# Fitting a nanobody to a bacterial general stress protein

The surface covered by this nanobody combined an exposed tryptophan on a helix, a small hydrophobic patch on the strands, and a polar region with basic side chains and accessible backbone groups. It belonged to a bacterial target, the general stress protein FMN-binding split barrel domain-containing protein, of which the sequence below may be one domain.

Target sequence: MPDPTTPEQHHVVDLMSKAKVAMLTTTTADGRIVSRPMALQETEFDGDLWFFTYETSAKARQISAHPEVNVAFTDATGHSWTSLVGRASLVHDRERAKSLWAKPLQAWFPDGPQTEGLVLLKVEADTAEYWDGPSSTIAYIAQAARAAVTRNPDHDPIRNRTVEL

Starting nanobody: DVQLVESGGGSVQAGGSLRLSCAASGRTISNDIVAWFRQAPGKEREFVVAIAVAGGTTSYADSVKGRFTISVDNAKDTVYLQMNSLKPEDTAVYYCAADEDDNLFYEFWKYWGLGTQVTVSS

Predicted starting complex, target first:
Amino acid sequence: MPDPTTPEQHHVVDLMSKAKVAMLTTTTADGRIVSRPMALQETEFDGDLWFFTYETSAKARQISAHPEVNVAFTDATGHSWTSLVGRASLVHDRERAKSLWAKPLQAWFPDGPQTEGLVLLKVEADTAEYWDGPSSTIAYIAQAARAAVTRNPDHDPIRNRTVEL
Amino acid sequence: DVQLVESGGGSVQAGGSLRLSCAASGRTISNDIVAWFRQAPGKEREFVVAIAVAGGTTSYADSVKGRFTISVDNAKDTVYLQMNSLKPEDTAVYYCAADEDDNLFYEFWKYWGLGTQVTVSS
Repeated sequence: MPDPTTPEQHHVVDLMSKAKVAMLTTTTADGRIVSRPMALQETEFDGDLWFFTYETSAKARQISAHPEVNVAFTDATGHSWTSLVGRASLVHDRERAKSLWAKPLQAWFPDGPQTEGLVLLKVEADTAEYWDGPSSTIAYIAQAARAAVTRNPDHDPIRNRTVEL
Repeated sequence: DVQLVESGGGSVQAGGSLRLSCAASGRTISNDIVAWFRQAPGKEREFVVAIAVAGGTTSYADSVKGRFTISVDNAKDTVYLQMNSLKPEDTAVYYCAADEDDNLFYEFWKYWGLGTQVTVSS
């Protein structure tokens, strides 16, 4: 088995690829917990979740002050649920923005990945927990956490396994 | 109770102009992103233009750049869309939407108007 490590890692990747929308949960300046839908990219999971947003959006301001977040999603059948814990940050990375760019984004950000005021929102996954299947199996996905710690790629094979998503 | 009300739609000949208004009540739009979408019969609803009101940043669909201009009157919580050099392919129902967050999927925007018809004859 190349890379990964575990059936659980492949399962989280599969669940993410089937979901169209996730709920991003953040904390407001006055301490309220709020959520909004975010579009999931099917194939780009590399241990982090990546989104485009205006830097003046409410979510961008909230994560700048309170970076701890949850990302939750379910598949269309209603038989799987995933809760992912992580830390969010705004990222200016032109090469990453180009690689994540997709045609539907052009309709919303017509100047492309260099749109003024557009930034990447990165969620560094710490852990993910999922429930699925007829047996209601609960599995703790340490790979999201390991992917988050692979920011030292020189010696960590876990990163290689998650990057092959 | 929040309402967005579009007005200013109508029929014009190609090359003509129309000005749409989107008036918000029950909400101050100064920290919102306000957008216009349009939907022609049998087609998917599509993005036209947005303004991030606080920063004044605008984003126009390529098909309308140079012809359409969005503006805001914060005192009236109203957004305007000046549509010049209209073409038959601009024929659609135009919808105003507002949200404090941007969203790629139109169905997830928080507040919507009921739409105003724009018809451009050749």

All structures and binding outcomes described here were predicted, not measured. Numbering runs sequentially along each chain and follows no antibody scheme. Every mutation was made in the nanobody, on the current lead, meaning the best design up to that point.

## Design 1: A52N, T57V and L104P

In CDR2, A52 and T57 only grazed target T56 and E116, respectively. In CDR3, L104 lay against target L105, W108 and F109, and its backbone hydrogen-bonded to that tryptophan.

Together, the mutations were predicted to be beneficial, and this design became the current lead. N52 met target Y54, and V57 covered target P110, T115 and E116, whereas P104 only brushed the target. Binder S59 gained a hydrogen bond to the backbone of target A107. Better CDR2 packing may have outweighed the losses, which included a framework salt bridge to target D111, but no single mutation could be credited.

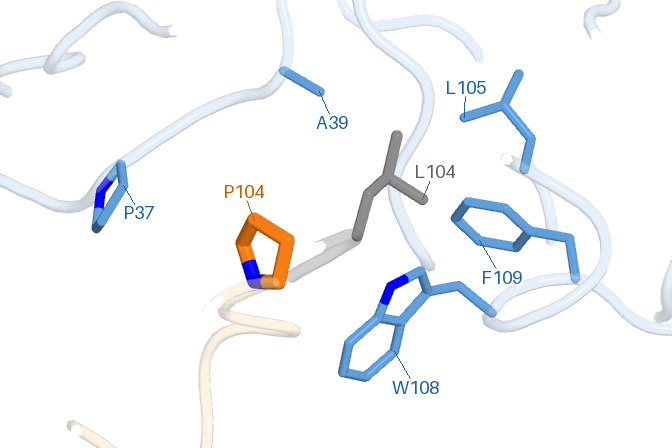
L104P beside target P37, L105, W108 and F109, with the old side chain gray, the new one orange and target residues blue. The close-ups each come from a single predicted structure, whose polar contacts are dashed; a bond that most other predictions lack is treated as absent in the text.

## Design 2: Y106F

Y106 in CDR3 rested against target W108, and phenylalanine removed only its hydroxyl group.

Computed binding went down, and tyrosine stayed. F106 still touched target W108, while binder D101 lost a backbone hydrogen bond to target K59. The hydroxyl may have helped position the loop, although the contacts did not show how.

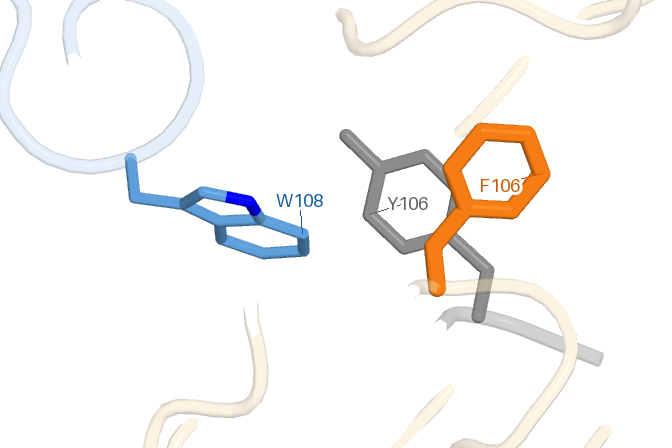
Y106F next to target W108.

## Design 3: N31D

N31 in CDR1 made glancing contact with target T56 and R61. Aspartate kept its shape while adding a negative charge.

The predicted effect was negative, so the mutation was dropped. D31 only skimmed target R61 and formed no salt bridge. A charge without a close partner can be costly at an interface, which might explain the result.

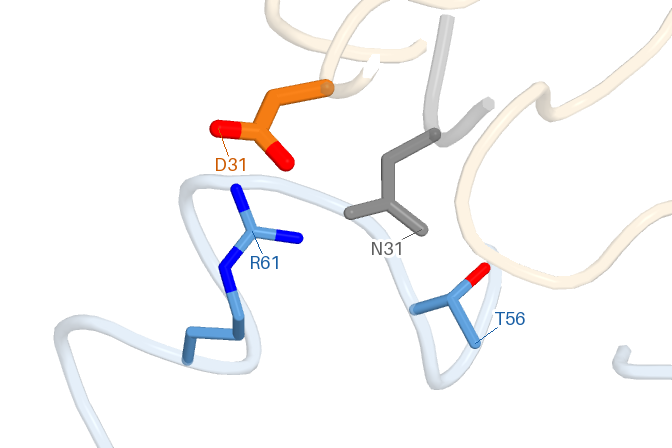
N31D with target T56 and R61.

## Design 4: I33L and Y106W

I33 in CDR1 lay against target Y54, and binder Y106 against target W108. The mutations moved an aliphatic branch point and enlarged an aromatic ring system.

The pair brought a predicted gain and was carried forward. L33 reached both target Y54 and W108, and W106 preserved the aromatic contact. A closer fit around the target tryptophan was a plausible cause, though the two contributions were not separated.

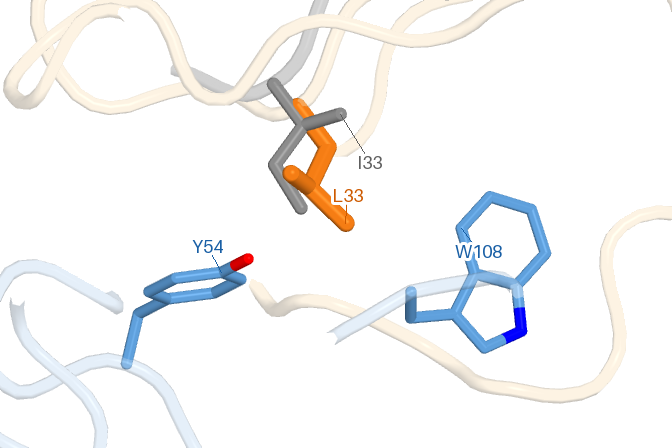
I33L with target Y54 and W108.

## Design 5: N31D, V57T and N103I

Binder N31 sat at the margin of target T56 and R61, V57 touched target P110, and N103 in CDR3 touched target P37.

By the model, this design was much less likely to bind, and it was discarded. D31 now formed a salt bridge with target R61, T57 retained target P110, and I103 reached target R36 as well as P37. However, binder F47 and A50 both lost contact with target W108. The local additions may have come at the expense of packing elsewhere.

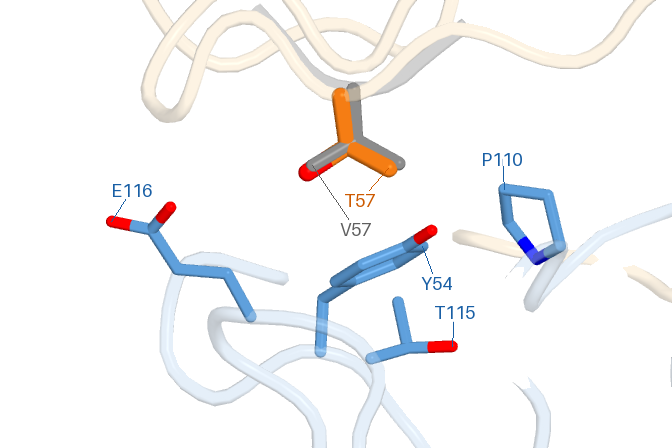
V57T among target Y54, P110, T115 and E116.

## Design 6: N31T

Binder N31, still only lightly touching target T56 and R61, was exchanged for the beta-branched threonine.

A large predicted loss followed, and asparagine was retained. T31 made the same faint contacts, which left the size of the effect unexplained. Binder A50 lost target W108 and binder D101 lost some of its contacts, suggesting an indirect effect through loop shape.

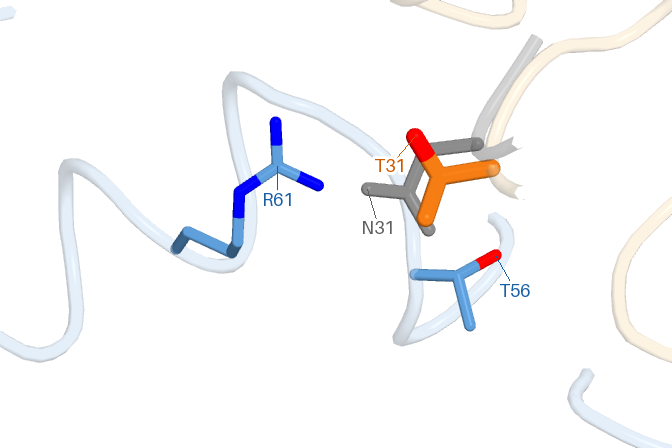
N31T near target T56 and R61.

## Design 7: S59G

S59 in CDR2 hydrogen-bonded to the backbone of target A107 and leaned on target P110. Glycine removed its side chain.

The mutation was predicted to be neutral, and the current lead was unchanged. G59 lacked the hydrogen bond and scarcely reached target P110. The bond apparently contributed little, perhaps because water could satisfy the same groups.

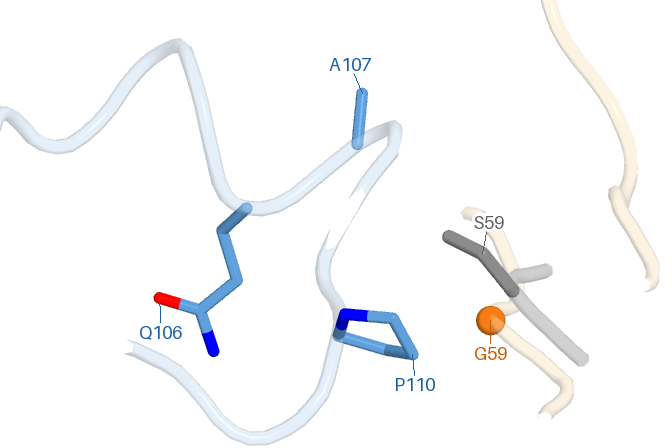
S59G beside target Q106, A107 and P110.

## Design 8: N31G, S59L and P104A

These mutations spanned all three CDRs. N31 grazed target T56 and R61, S59 engaged target A107 and P110, and P104 brushed target P37, A39 and W108.

Computed binding fell sharply, and none was kept. The nanobody could not be placed reliably, so no new contacts could be read. Looser loops or crowding by leucine were possible causes, but neither was established.

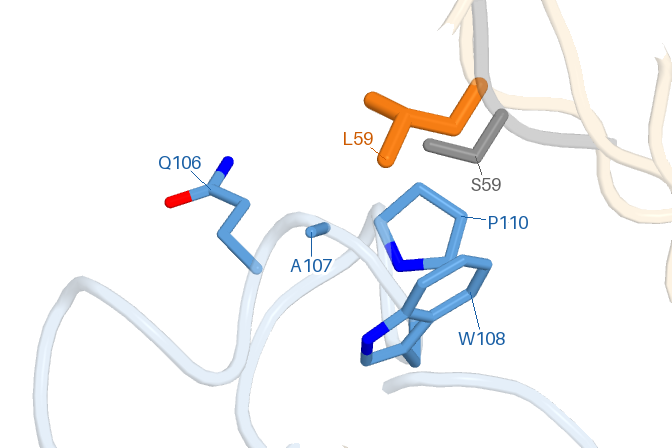
S59L with target Q106, A107, W108 and P110.

## Design 9: D102Q, N103Q and W106Y

In CDR3, D102 hydrogen-bonded to target T53 and the backbone of target Y54, and formed a salt bridge with target K59. N103 touched target P37, and W106 touched target W108.

The combination was predicted to be deleterious and was set aside. Q102 hydrogen-bonded to target T56 instead, Q103 bonded to the backbone of target F52, and Y106 only grazed target W108. The new bonds probably failed to repay the lost aspartate network and aromatic packing.

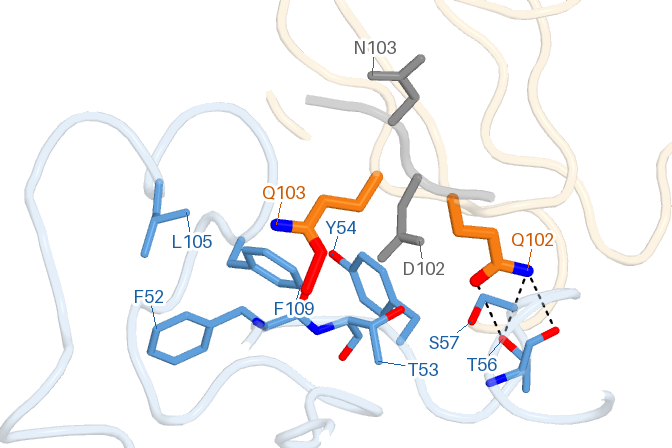
D102Q and N103Q among target F52, T53, Y54, T56 and F109.

## Design 10: W106A

Binder W106, which lay against target W108, was cut back to a methyl side chain.

The result was a predicted loss, so tryptophan remained. A106 still contacted target W108, but binder A50 no longer did. Alanine presumably buried too little surface to replace a large ring.

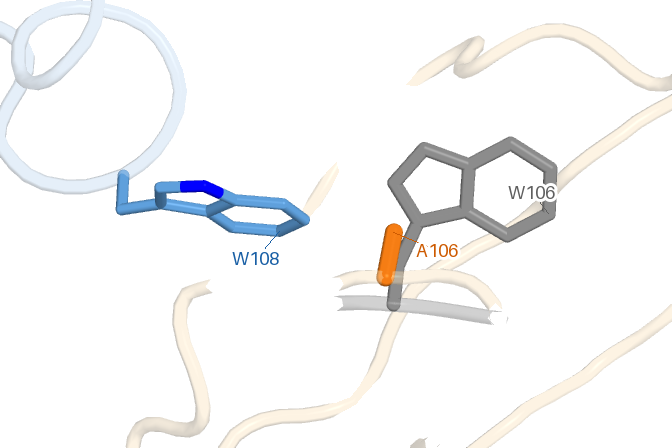
W106A beside target W108.

## Design 11: N52V

N52 in CDR2 rested on target Y54. Valine replaced its polar amide with a branched hydrocarbon.

The predicted effect was strongly negative, and the current lead stood. V52 kept the tyrosine contact, yet binder F47 and A50 separated from target W108. Branching close to the backbone may have altered how this face of the nanobody settled.

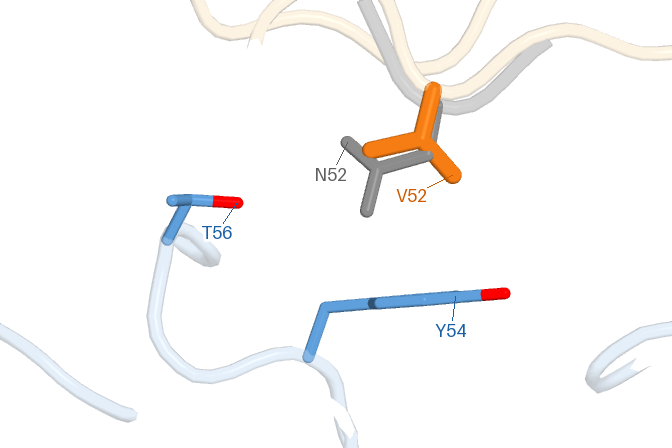
N52V with target Y54 and T56.

## Design 12: D102Y

A large, neutral ring replaced binder D102, the partner of target T53, Y54 and K59.

The model made this design far less likely to bind, and aspartate was kept. Y102 touched target Y54 but made neither the hydrogen bonds nor the salt bridge. This suggested that the site favored a compact carboxylate, consistent with the earlier design containing glutamine.

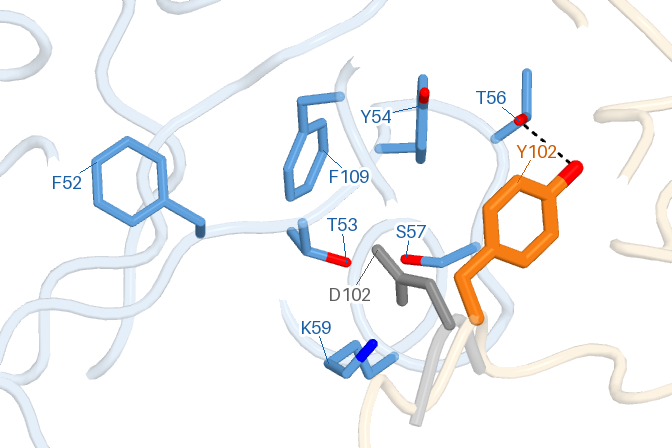
D102Y among target T53, Y54, K59 and their neighbors.

## Design 13: L33Y and D101E

Binder L33 touched target Y54 and W108. D101 in CDR3 formed salt bridges with target R36 and K59 and hydrogen-bonded to the backbone of target A58 and K59.

Computed binding dropped steeply, and both mutations were rejected. E101 preserved the salt bridges but lost the hydrogen bonds, while Y33 exchanged target W108 for S57. Charge alone was apparently insufficient: glutamate may have been too long for the backbone site, although tyrosine could also have been responsible.

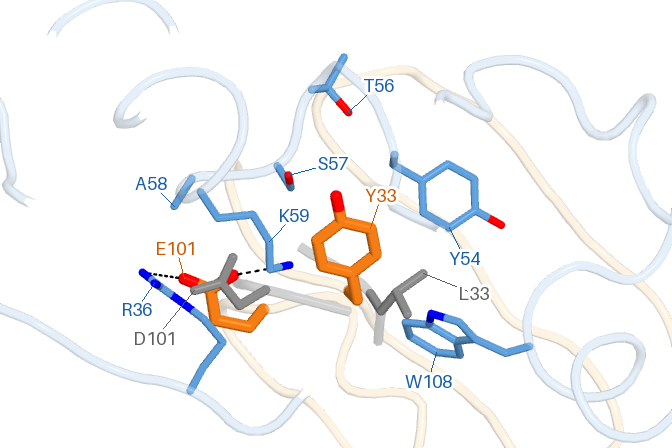
D101E and L33Y with target R36, Y54, S57, A58, K59 and W108.

## Design 14: P104S and W106V

Within CDR3, P104 lightly touched target P37, A39 and W108, while W106 sat against that same tryptophan.

The pair was predicted to be strongly deleterious and went no further. S104 contacted target M38 and hydrogen-bonded to the backbone of target A39, but V106 only skimmed target A107 and W108. Binder F47 and A50 also lost the tryptophan. Removing both a rigid proline and a broad ring may have rearranged the loop unfavorably.

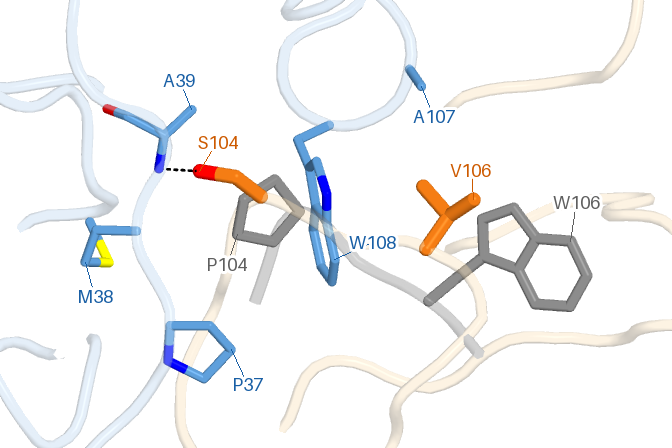
P104S and W106V with target P37, M38, A39, A107 and W108.

## Design 15: G55L

G55 in CDR2 had no consistent contact with the target. Leucine added a hydrophobic side chain there.

Computed binding went up, making this design the current lead. L55 settled against target Y54 and T56, and binder N52 gained a hydrogen bond to target T56. Leucine probably buried more of the tyrosine ring while helping to align the nearby asparagine.

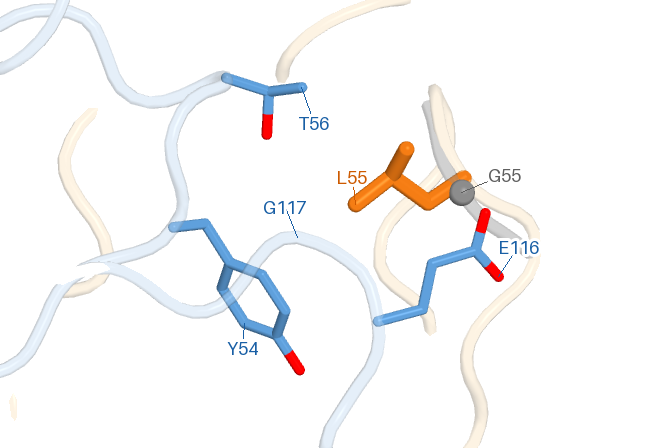
G55L near target Y54, T56, E116 and G117.

## Design 16: L33P, D101R and P104F

In the current lead, L33 touched target W108, D101 engaged target R36, A58 and K59, and P104 grazed target P37, A39 and W108.

The predicted loss was large, and the design was abandoned. No dependable binding arrangement emerged. Arginine might have been repelled by the basic site, but backbone distortion by proline or crowding by phenylalanine could also have contributed.

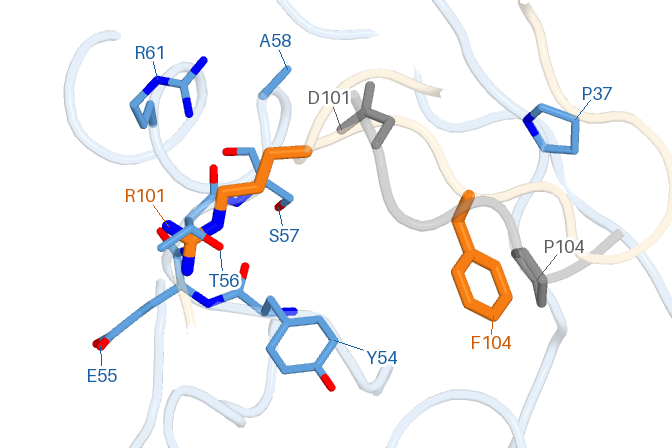
D101R and P104F laid onto the earlier design's pose, with target P37, Y54, T56, A58 and R61.

## Design 17: V57R and F105M

V57 in CDR2 contacted target P110 and E116. F105 in CDR3 covered the hydrophobic patch of target V21, P37 and A39.

The pair had a strongly negative predicted effect and was not retained. R57 formed a salt bridge with target D111 but left P110, and M105 touched only target P37. The new charge pair probably could not offset the lost nonpolar packing.

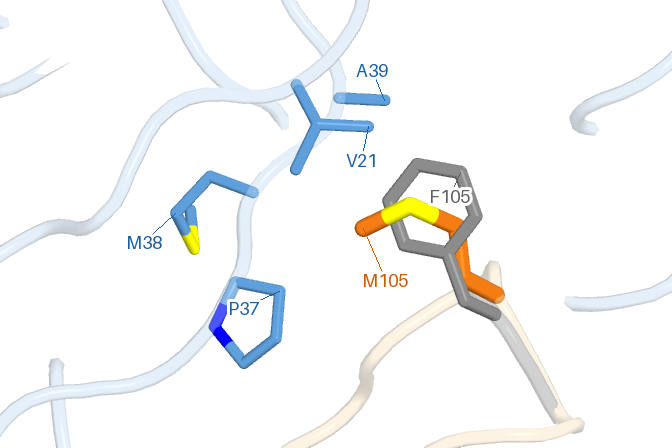
F105M with target V21, P37, M38 and A39.

## Design 18: E100L

E100 in CDR3 lay against target A58, and their backbones shared a hydrogen bond.

Leucine made the nanobody less likely to bind, by the model, so glutamate stayed. L100 retained the backbone bond but lost the packing. Removing a negative charge near a basic region may also have mattered.

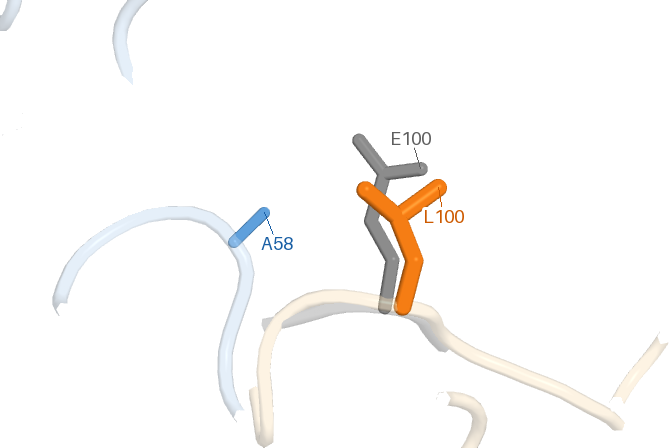
E100L beside target A58.

## The final design

Design 15 was the best overall, with a large predicted gain over the start. It carried I33L, A52N, G55L, T57V, L104P and Y106W.

Final nanobody: DVQLVESGGGSVQAGGSLRLSCAASGRTISNDLVAWFRQAPGKEREFVVAINVALGVTSYADSVKGRFTISVDNAKDTVYLQMNSLKPEDTAVYYCAADEDDNPFWEFWKYWGLGTQVTVSS

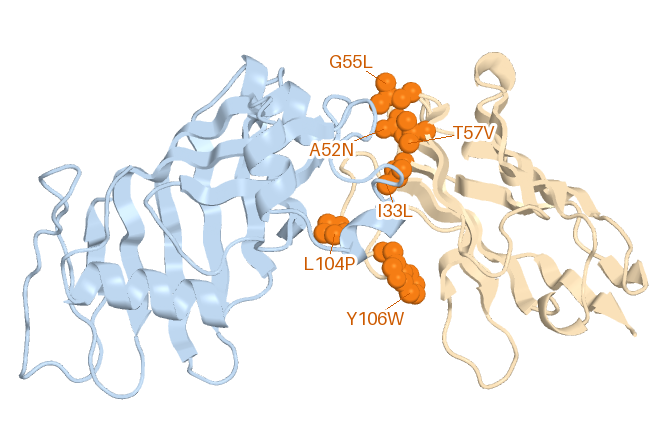
The whole final complex, with the target pale blue, the binder pale orange and side chains that differ from the start as orange spheres.

## What this target wants from a binder

The predictions favored an acidic stretch in CDR3. Binder E100 met target A58, while the short aspartates D101 and D102 combined salt bridges to the target's R36 and K59 region with hydrogen bonds to its backbone. Every design that replaced one of these residues lost computed binding.

They also favored hydrophobic enclosure of target W108 by binder L33, F47, A50, W106 and W109, with the aromatic F105 covering target V21, P37 and A39. In CDR2, the preferred arrangement placed a polar N52 and a hydrophobic L55 against target Y54 and T56, and a small nonpolar V57 against target P110. Binder S59 tolerated glycine, whereas N31 was best left alone despite its modest contacts.

The predictions argued against shrinking the CDR3 aromatics, enlarging or neutralizing its aspartates, and placing valine at binder position 52. New salt bridges or hydrogen bonds did not rescue computed binding in the designs that stripped binder F47 or A50 from target W108 or uncovered the hydrophobic patch.